A helical minibinder against a peptidylprolyl isomerase

The target is a peptidylprolyl isomerase from Cafeteria roenbergensis. Every structure and every verdict on binding given here comes from computation, not from experiment.

Target sequence: MAAAASGAAGAAATPREGAAKPDASGSEPADEGVTMETLHPGDATSYPKDGMTVRVHYETMIEGENLKIDSSRDRKVPLEFRVGLGQVIPGLDVAMKRMSRGQRAKLTIPAAMAYGARGYPPIIPPGAALVMDVELISFA

Starting design: NEELEEAKRQIQNFVHQLQINEQLLKSGRLSGEEYEALFEKSVKEAEKAYSRYMELLAKEAAQ

This is the structural model for those sequences.
């Protein structure tokens, strides 16, 4: 019955990353069309790796729309997940490895790294790109 | 506008619950059959919340 778990099923899209990838400062390309604009720099020395548990605050909007569809800040509880295991949309998984501790960034995530061509209508339209405001609070 | 804020909360609850149920399925805490039932119910609730949100938003824009 695993076929029903389609939401964040893009785990196989974990890209092969280049050797030395830039951290945190400014707008930089991320893997597979995810872009990242730093809103507040992190420590630029500590980056999560696959399997580590991260704690983040985030807010998610559909690109071009004025509705927050998800917000850990509104719940006042950080999201906790293990990086690289497909526990979140692929765009967030790949972005975590390019964020340093304490960094806050605006991500633009294409549909292929989010909810895909299918989406979850009506809330997440087919082919929707996302804009996420993500703060990496801590990890271990 | 309390009704509009509640509709927004319901939309966010759906998206958050989808993430939770997916993790429970992956971890074995939830069977595929249980996941499908929860998902079907959640989608119906989400459709109601989104329709209400759009209705309320249109009413406010007309004011």
């Amino acid at each position: 019955m695993a076929a029903a778990a389609s939401g964040a099923a893009g785990a196989a899209a974990t890209p092969r990353e280049g050797a030395a990838k830039p951290d945190a400062s400014g707008s930089e390309p991320a893997d597979e069309g995810v872009t990242m604009e730093t809103l507040h720099p992190g420590d630029a020395t500590s980056y999560p790796k696959d399997g580590m548990t991260v704690r983040v605050h985030y807010e998610t909007m559909i690109e071009g729309e004025n509705l927050k569809i998800d917000s850990s800040r509104d719940r006042k509880v950080p999201l906790e997940f293990r990086v690289g295991l497909g526990q979140v949309i692929p765009g967030l998984d790949v972005a975590m490895k390019r964020m340093s501790r304490g960094q806050r960034a605006k991500l633009t995530i294409p549909a292929a790294m989010a909810y895909g061509a299918r989406g979850y209508p009506p809330i997440i339209p087919p082919g929707a790109a996302l804009v996420m405001d993500v703060e990496l609070i801590s990890f271990a | 506008n309390e009704e509009l804020e509640e509709a927004k909360r319901q939309i966010q609850n759906f998206v958050h619950q989808l993430q939770i149920n997916e993790q429970l399925l992956k971890s074995g805490r939830l069977s595929g059959e249980e996941y499908e039932a929860l998902f079907e119910k959640s989608v119906k609730e989400a459709e109601k919340a989104y329709s209400r949100y759009m209705e309320l938003l249109a009413k406010e824009a007309a004011q």

The binder has 63 residues and meets the target with two helices. On helix 1, I11, F14 and V15 lie against a patch formed by the target's L67, I69, D70 and I123. The binder's Q12 hydrogen-bonds to the target's D74, H16 rests against R75, and L18 against Y120. Farther along, its Q23 and K26 hydrogen-bond to the target backbone at Q87 and G86. Helix 2 sets F39 against the target's Y120, E47 against P122, Y50 against P122 and I123, and Y53 against L67.

Each mutant is made from the current lead and compared with it. Changed positions always belong to the binder.

Mutant 1. F to Y at position 39 ranks higher and becomes the current lead. The phenylalanine on helix 2 met only the target's Y120. Tyrosine keeps that contact, lies against R118, and hydrogen-bonds to R118 and the backbone of G119. An aromatic ring with a polar tip appears to suit a loop that offers both a flat surface and polar partners. The pose also shifts: the binder's E36 forms a salt bridge with the target's R118, A46 reaches I123, and Q12 bonds to the backbone of S71.

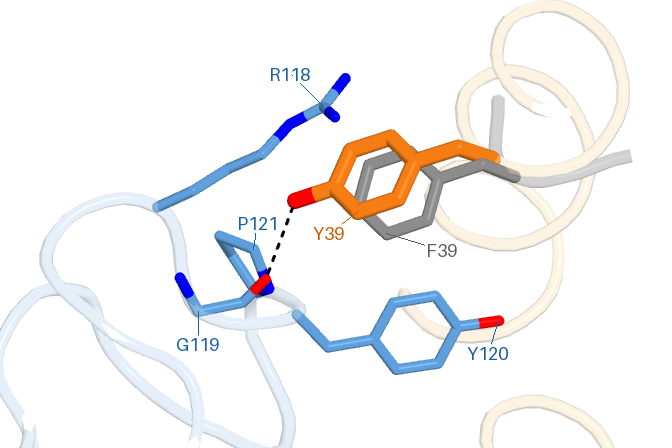
F to Y at position 39 beside R118, G119 and Y120, with the old binder laid onto the new pose, the old side chain gray, the new one orange and target residues blue. Dashes in these pictures mark polar contacts in a single prediction; the text follows the consensus of the predictions, so the two can differ.

Mutant 2. K to E at position 26, with E to T at position 36, makes predicted affinity fall steeply. In the lead, K26 hydrogen-bonds to the backbone of the target's G86, and E36 pairs with R118. Glutamate cannot donate the first bond and threonine cannot form the salt bridge. The mutant has no reliable placement, however, and the two effects cannot be separated. Both changes are dropped.

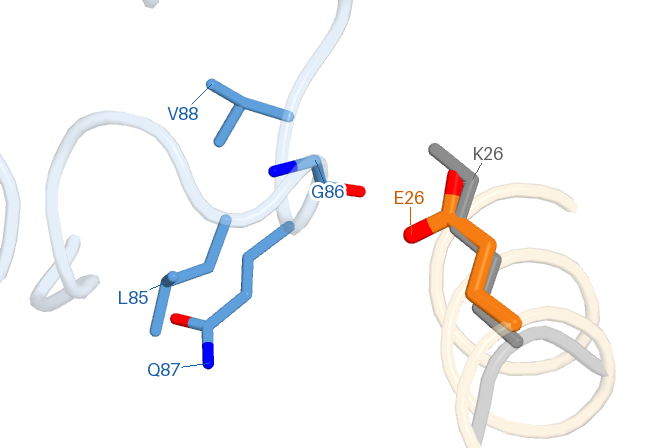
K to E at position 26 near the target's G86, Q87 and V88, overlaid on the earlier pose.

Mutant 3. I to V at position 11, with Y to P at position 50, is strongly disfavored by the calculation. The lead's I11 touches the target's L67, I69 and I123, while Y50 covers P122 and I123. Valine shortens one hydrophobic side chain, and proline removes a broad ring and tends to break helices. Either could explain why no convincing complex emerges, and neither is kept.

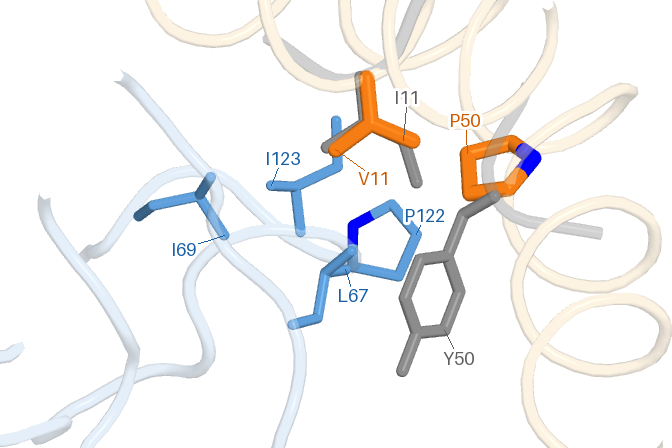
I to V at position 11 and Y to P at position 50 near the target's L67, I69, P122 and I123, overlaid on the earlier pose.

Mutant 4. F to L at position 14 ranks far lower and is discarded. This helix 1 phenylalanine only grazes the target's Y120 and I123, yet without it the binder cannot be placed with confidence. Such light contacts do not explain the loss. The ring may support the binder's own fold or the shape of its binding face.

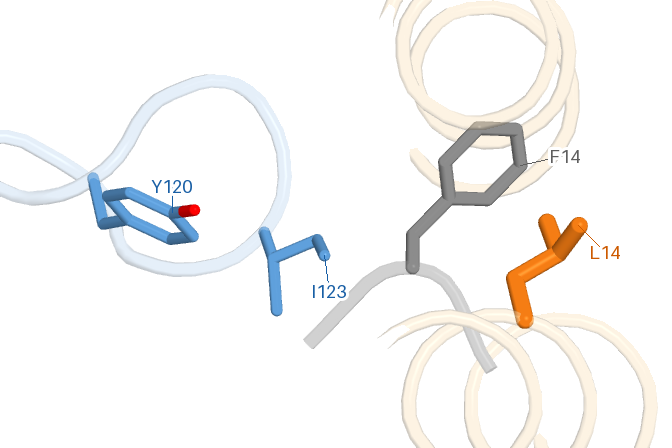
F to L at position 14 beside the target's Y120 and I123.

Mutant 5. With F to Q at position 14 and A to E at position 46, predicted affinity falls sharply. The F14 ring is lost again, and the small A46, which sits against the target's I123, gives way to a longer, charged residue. Polar groups seem ill suited to this hydrophobic spot, but the pose is too uncertain to show it, and the change at 14 might suffice alone. The lead stands.

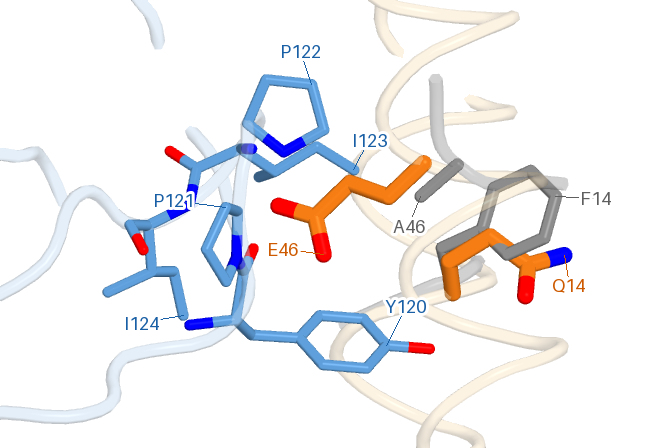
F to Q at position 14 and A to E at position 46 near the target's Y120 to I124, overlaid on the earlier pose.

Mutant 6. E to K at position 36, with A to L at position 46, also ranks much lower and is set aside. No dependable pose is found. Lysine removes the salt bridge to the target's R118, while leucine adds bulk where alanine met I123. Both larger residues tried at 46 may simply lack room, although neither is tested alone.

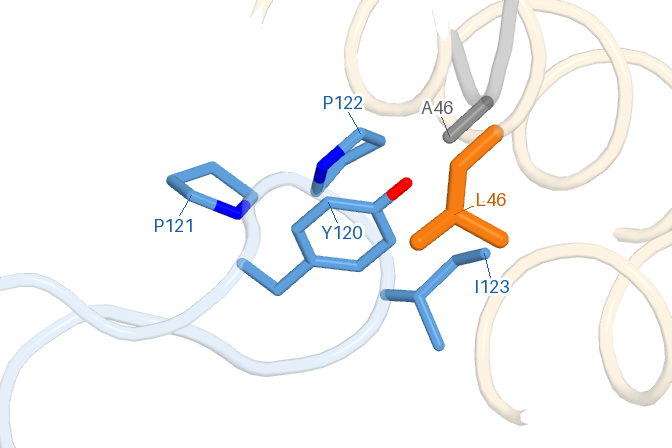
A to L at position 46 near the target's Y120, P122 and I123, overlaid on the earlier pose.

Mutant 7. Q to G at position 23 is favored by the calculation and is carried forward. The glutamine lay against the target's Q87, whereas glycine only brushes G86 and V88. Removing the side chain plausibly lets helix 1 settle differently along this loop. The binder's H16 gains a hydrogen bond to the target's Y58, Q19 reaches V88, and E22 reaches Y115. In exchange, I11 leaves L67, and the bonds from Q12 to S71 and from Q19 to D70 disappear.

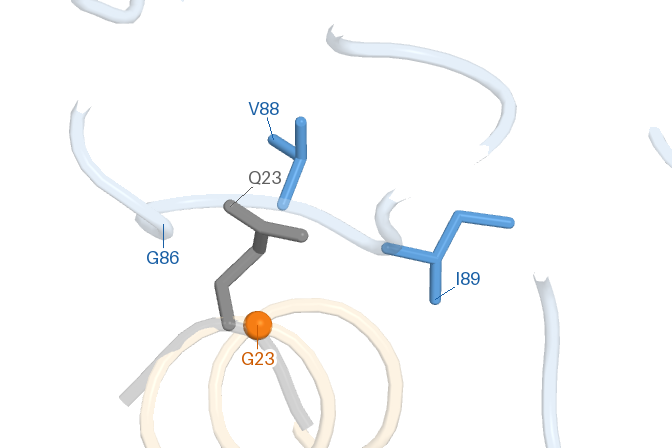
Q to G at position 23 beside the target's G86, V88 and I89, with the old binder laid onto the new pose.

Mutant 8. Q to F at position 19, with A to E at position 61, raises predicted affinity, and both enter the lead. Q19 touched the target's V88 and I89 and made a backbone hydrogen bond with Y115. Phenylalanine reaches into a hydrophobic pocket lined by Y58, L79, V88, I89, L92 and M132. Position 61 has no lasting target contact before or after. Burial of the ring is therefore the likelier cause, though no mutant isolates it.

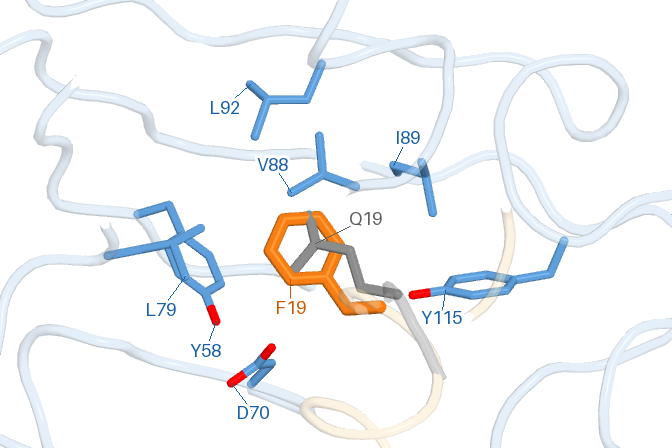
Q to F at position 19 among the target's Y58, L79, V88, I89 and L92.

Mutant 9. E to K at position 47 leaves the ranking about where it was and is not adopted. Both residues lean on the target's P122. Proline has no charge to complement, so the contact probably relies on the aliphatic stem that glutamate and lysine share.

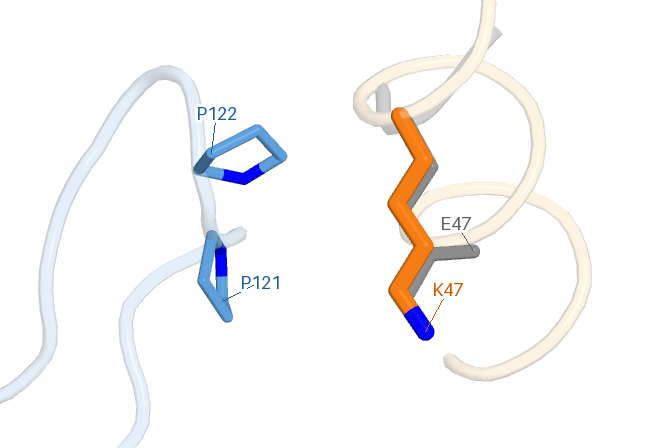
E to K at position 47 beside the target's P121 and P122.

Mutant 10. I to F at position 20, with E to D at position 36, ranks lower, so the lead stays. Isoleucine had only glancing contact with the target's L79 and Q87, and phenylalanine sits more fully against L79. The shorter aspartate loses the salt bridge and scarcely reaches R118. Added hydrophobic contact does not guarantee a gain, but the pairing leaves open which change is responsible.

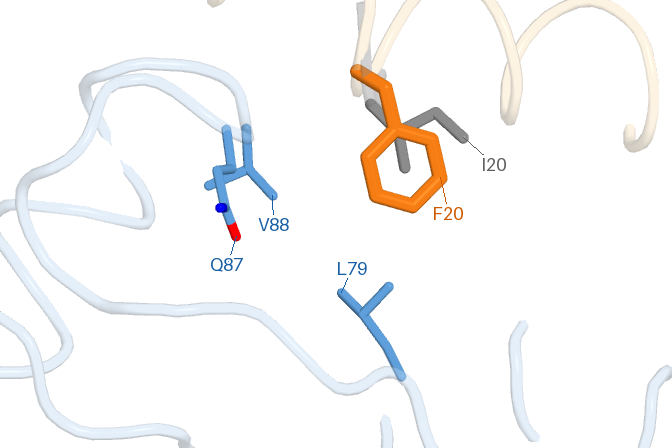
I to F at position 20 beside the target's L79, Q87 and V88.

Mutant 11. L to H at position 18, with E to M at position 22, is favored and becomes the current lead. Leucine met the target's Y120, and histidine meets both Y120 and Y115. Methionine stays against Y115 but gives up glutamate's contact with I89 and hydrogen bond to Y120. An uncharged side chain may sit more easily in these aromatic surroundings, although neither change can claim the gain alone. Elsewhere, the binder's K8 and I11 reach the target's L67 and V15 reaches I123, while I11 leaves I69, F14 leaves I123 and F19 leaves L92.

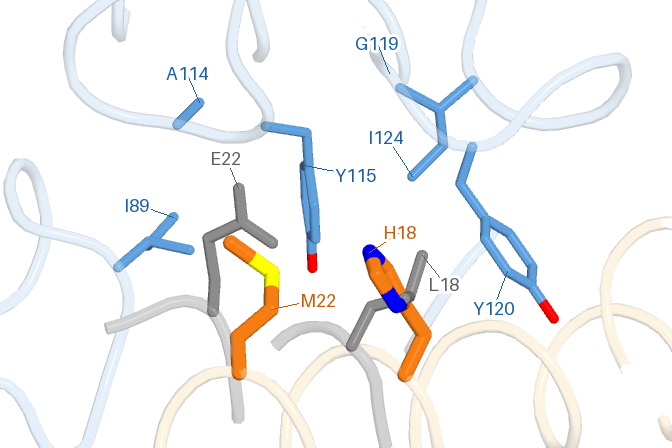
L to H at position 18 and E to M at position 22 near the target's I89, Y115 and Y120.

Mutant 12. E to K at position 36, now on its own, makes no appreciable difference to predicted affinity and is not retained. The salt bridge to the target's R118 vanishes, and lysine finds no regular partner. The bridge thus looks dispensable in this lead. That casts suspicion on the accompanying changes at 26, 46 and 20 in mutants 2, 6 and 10, though those were made on earlier leads.

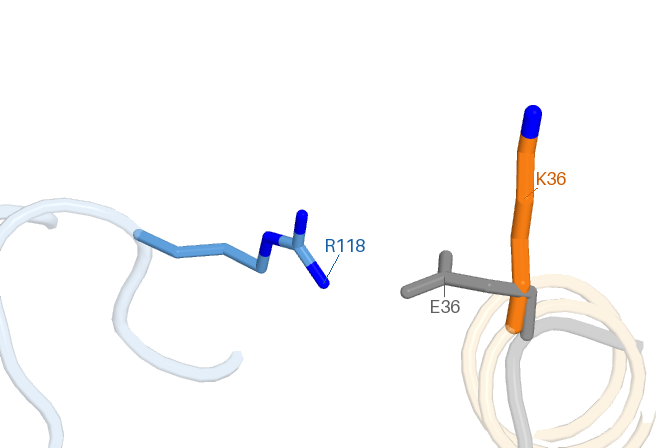
E to K at position 36 near the target's R118.

Mutant 13. E to W at position 36 ranks about level with the lead, which is kept. Tryptophan lies against the target's R118 in place of the salt bridge. Since acidic, basic and aromatic residues fare alike here, the position seems to contribute little.

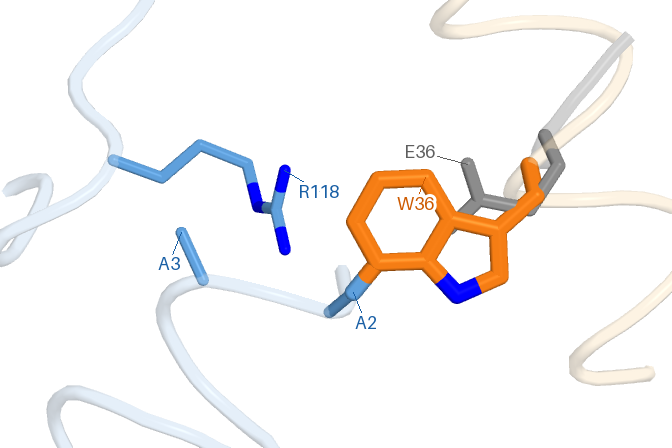
E to W at position 36 with the target's R118, A2 and A3.

Mutant 14. K to M at position 26 is neither favored nor disfavored, and lysine stays. Both side chains rest against the target's G86, while the binder's F14 slips off Y120. By this stage the lysine no longer shows its backbone hydrogen bond, which may be why a long neutral chain serves equally well.

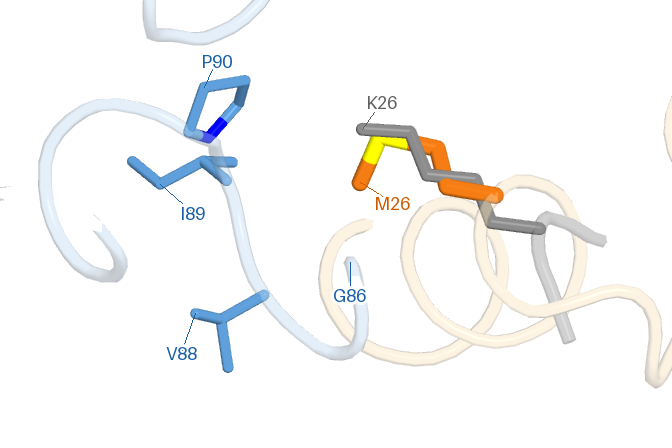
K to M at position 26 beside the target's G86, V88, I89 and P90.

Mutant 15. K to E at position 41 leaves predicted affinity essentially unchanged and is not taken up. Neither residue holds a contact with the target, so reversing the charge at this helix 2 position presumably has little to act on.

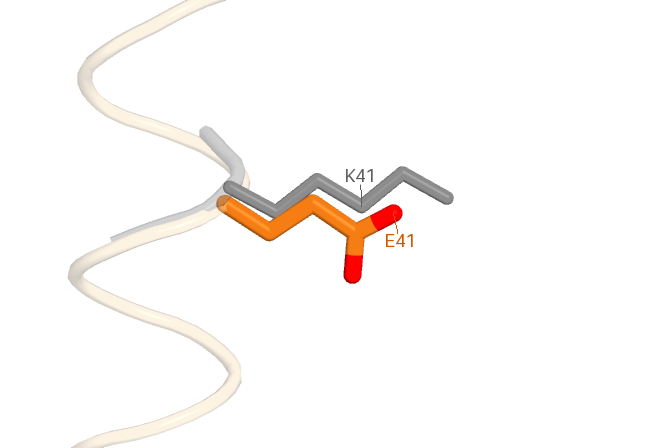
K to E at position 41, with no target residue near enough to be drawn.

Mutant 16. H to L at position 18, with M to Y at position 22, ranks about the same, and the lead is unchanged. Leucine meets the target's Y115 and Y120 just as histidine did, so histidine does not appear essential. Tyrosine at 22 trades Y115 for V88, I89 and P90. The binder's I11, F14 and F19 regain I69, I123 and Y58 respectively, while Q12 loses some contact with K68 and D74, and V15 leaves I123. These exchanges seem to cancel.

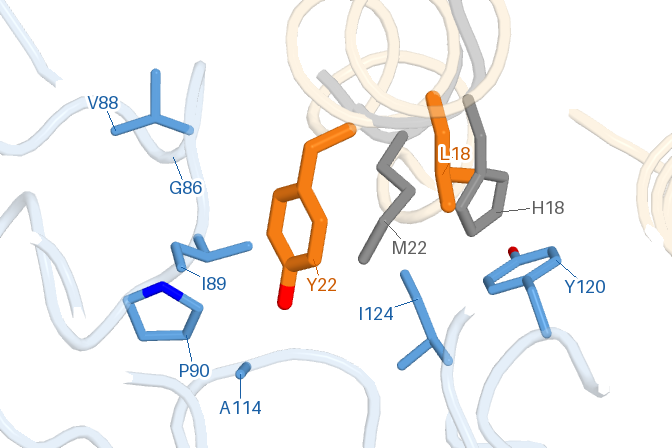
H to L at position 18 and M to Y at position 22 near the target's V88, I89, P90 and Y120.

Mutant 17. Y to S at position 39 lowers predicted affinity and is dropped. Tyrosine lay against the target's R118 and Y120 and bonded to the backbone of G119. Serine keeps none of these contacts, and the binder's Q12 also loses its bond to the backbone of K68. Taken with mutant 1, this suggests that the hydroxyl helps when a ring carries it out to the loop.

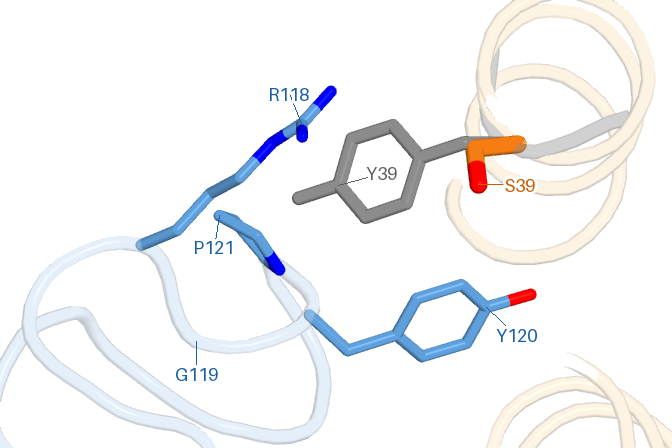
Y to S at position 39 beside the target's R118, G119 and Y120.

The best design overall is mutant 11, which ranks far higher than the start and has a confidently predicted interface. It carries H18, F19, M22, G23, Y39 and E61.

Final design: NEELEEAKRQIQNFVHQHFINMGLLKSGRLSGEEYEALYEKSVKEAEKAYSRYMELLAKEEAQ

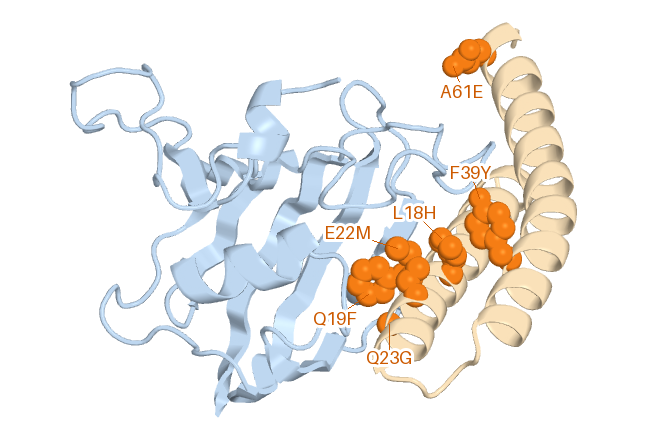
The final complex, with the target pale blue, the binder pale orange and side chains that differ from the start as orange spheres.

The predictions favor a binder that fills the target's hydrophobic pocket while holding the loop from R118 to I124. On helix 1, they favor phenylalanine at 19 against the target's L79, V88 and I89, and glycine over glutamine at 23. Near the target's Y115 and Y120, histidine with methionine or leucine with tyrosine serves at 18 and 22. F14 is best kept, despite its modest contact. The binder's I11 and V15 cover the hydrophobic patch around L67, I69 and I123, while Q12 and H16 supply hydrogen bonds to K68, D74, Y58 and R75, though none of these four is varied alone.

On helix 2, the calculation prefers tyrosine at 39, whose ring and hydroxyl both engage the loop. The best design also keeps a small A46 against the target's Y120, and an aromatic Y50 over P122 and I123. Positions 36, 41 and 47 tolerate charge reversal, and 26 accepts methionine. The clearest things to avoid are leucine at 14 and serine at 39. Larger residues at 46, proline at 50, valine at 11, glutamate at 26 and phenylalanine at 20 also warrant caution, although each appears only in a disfavored pair.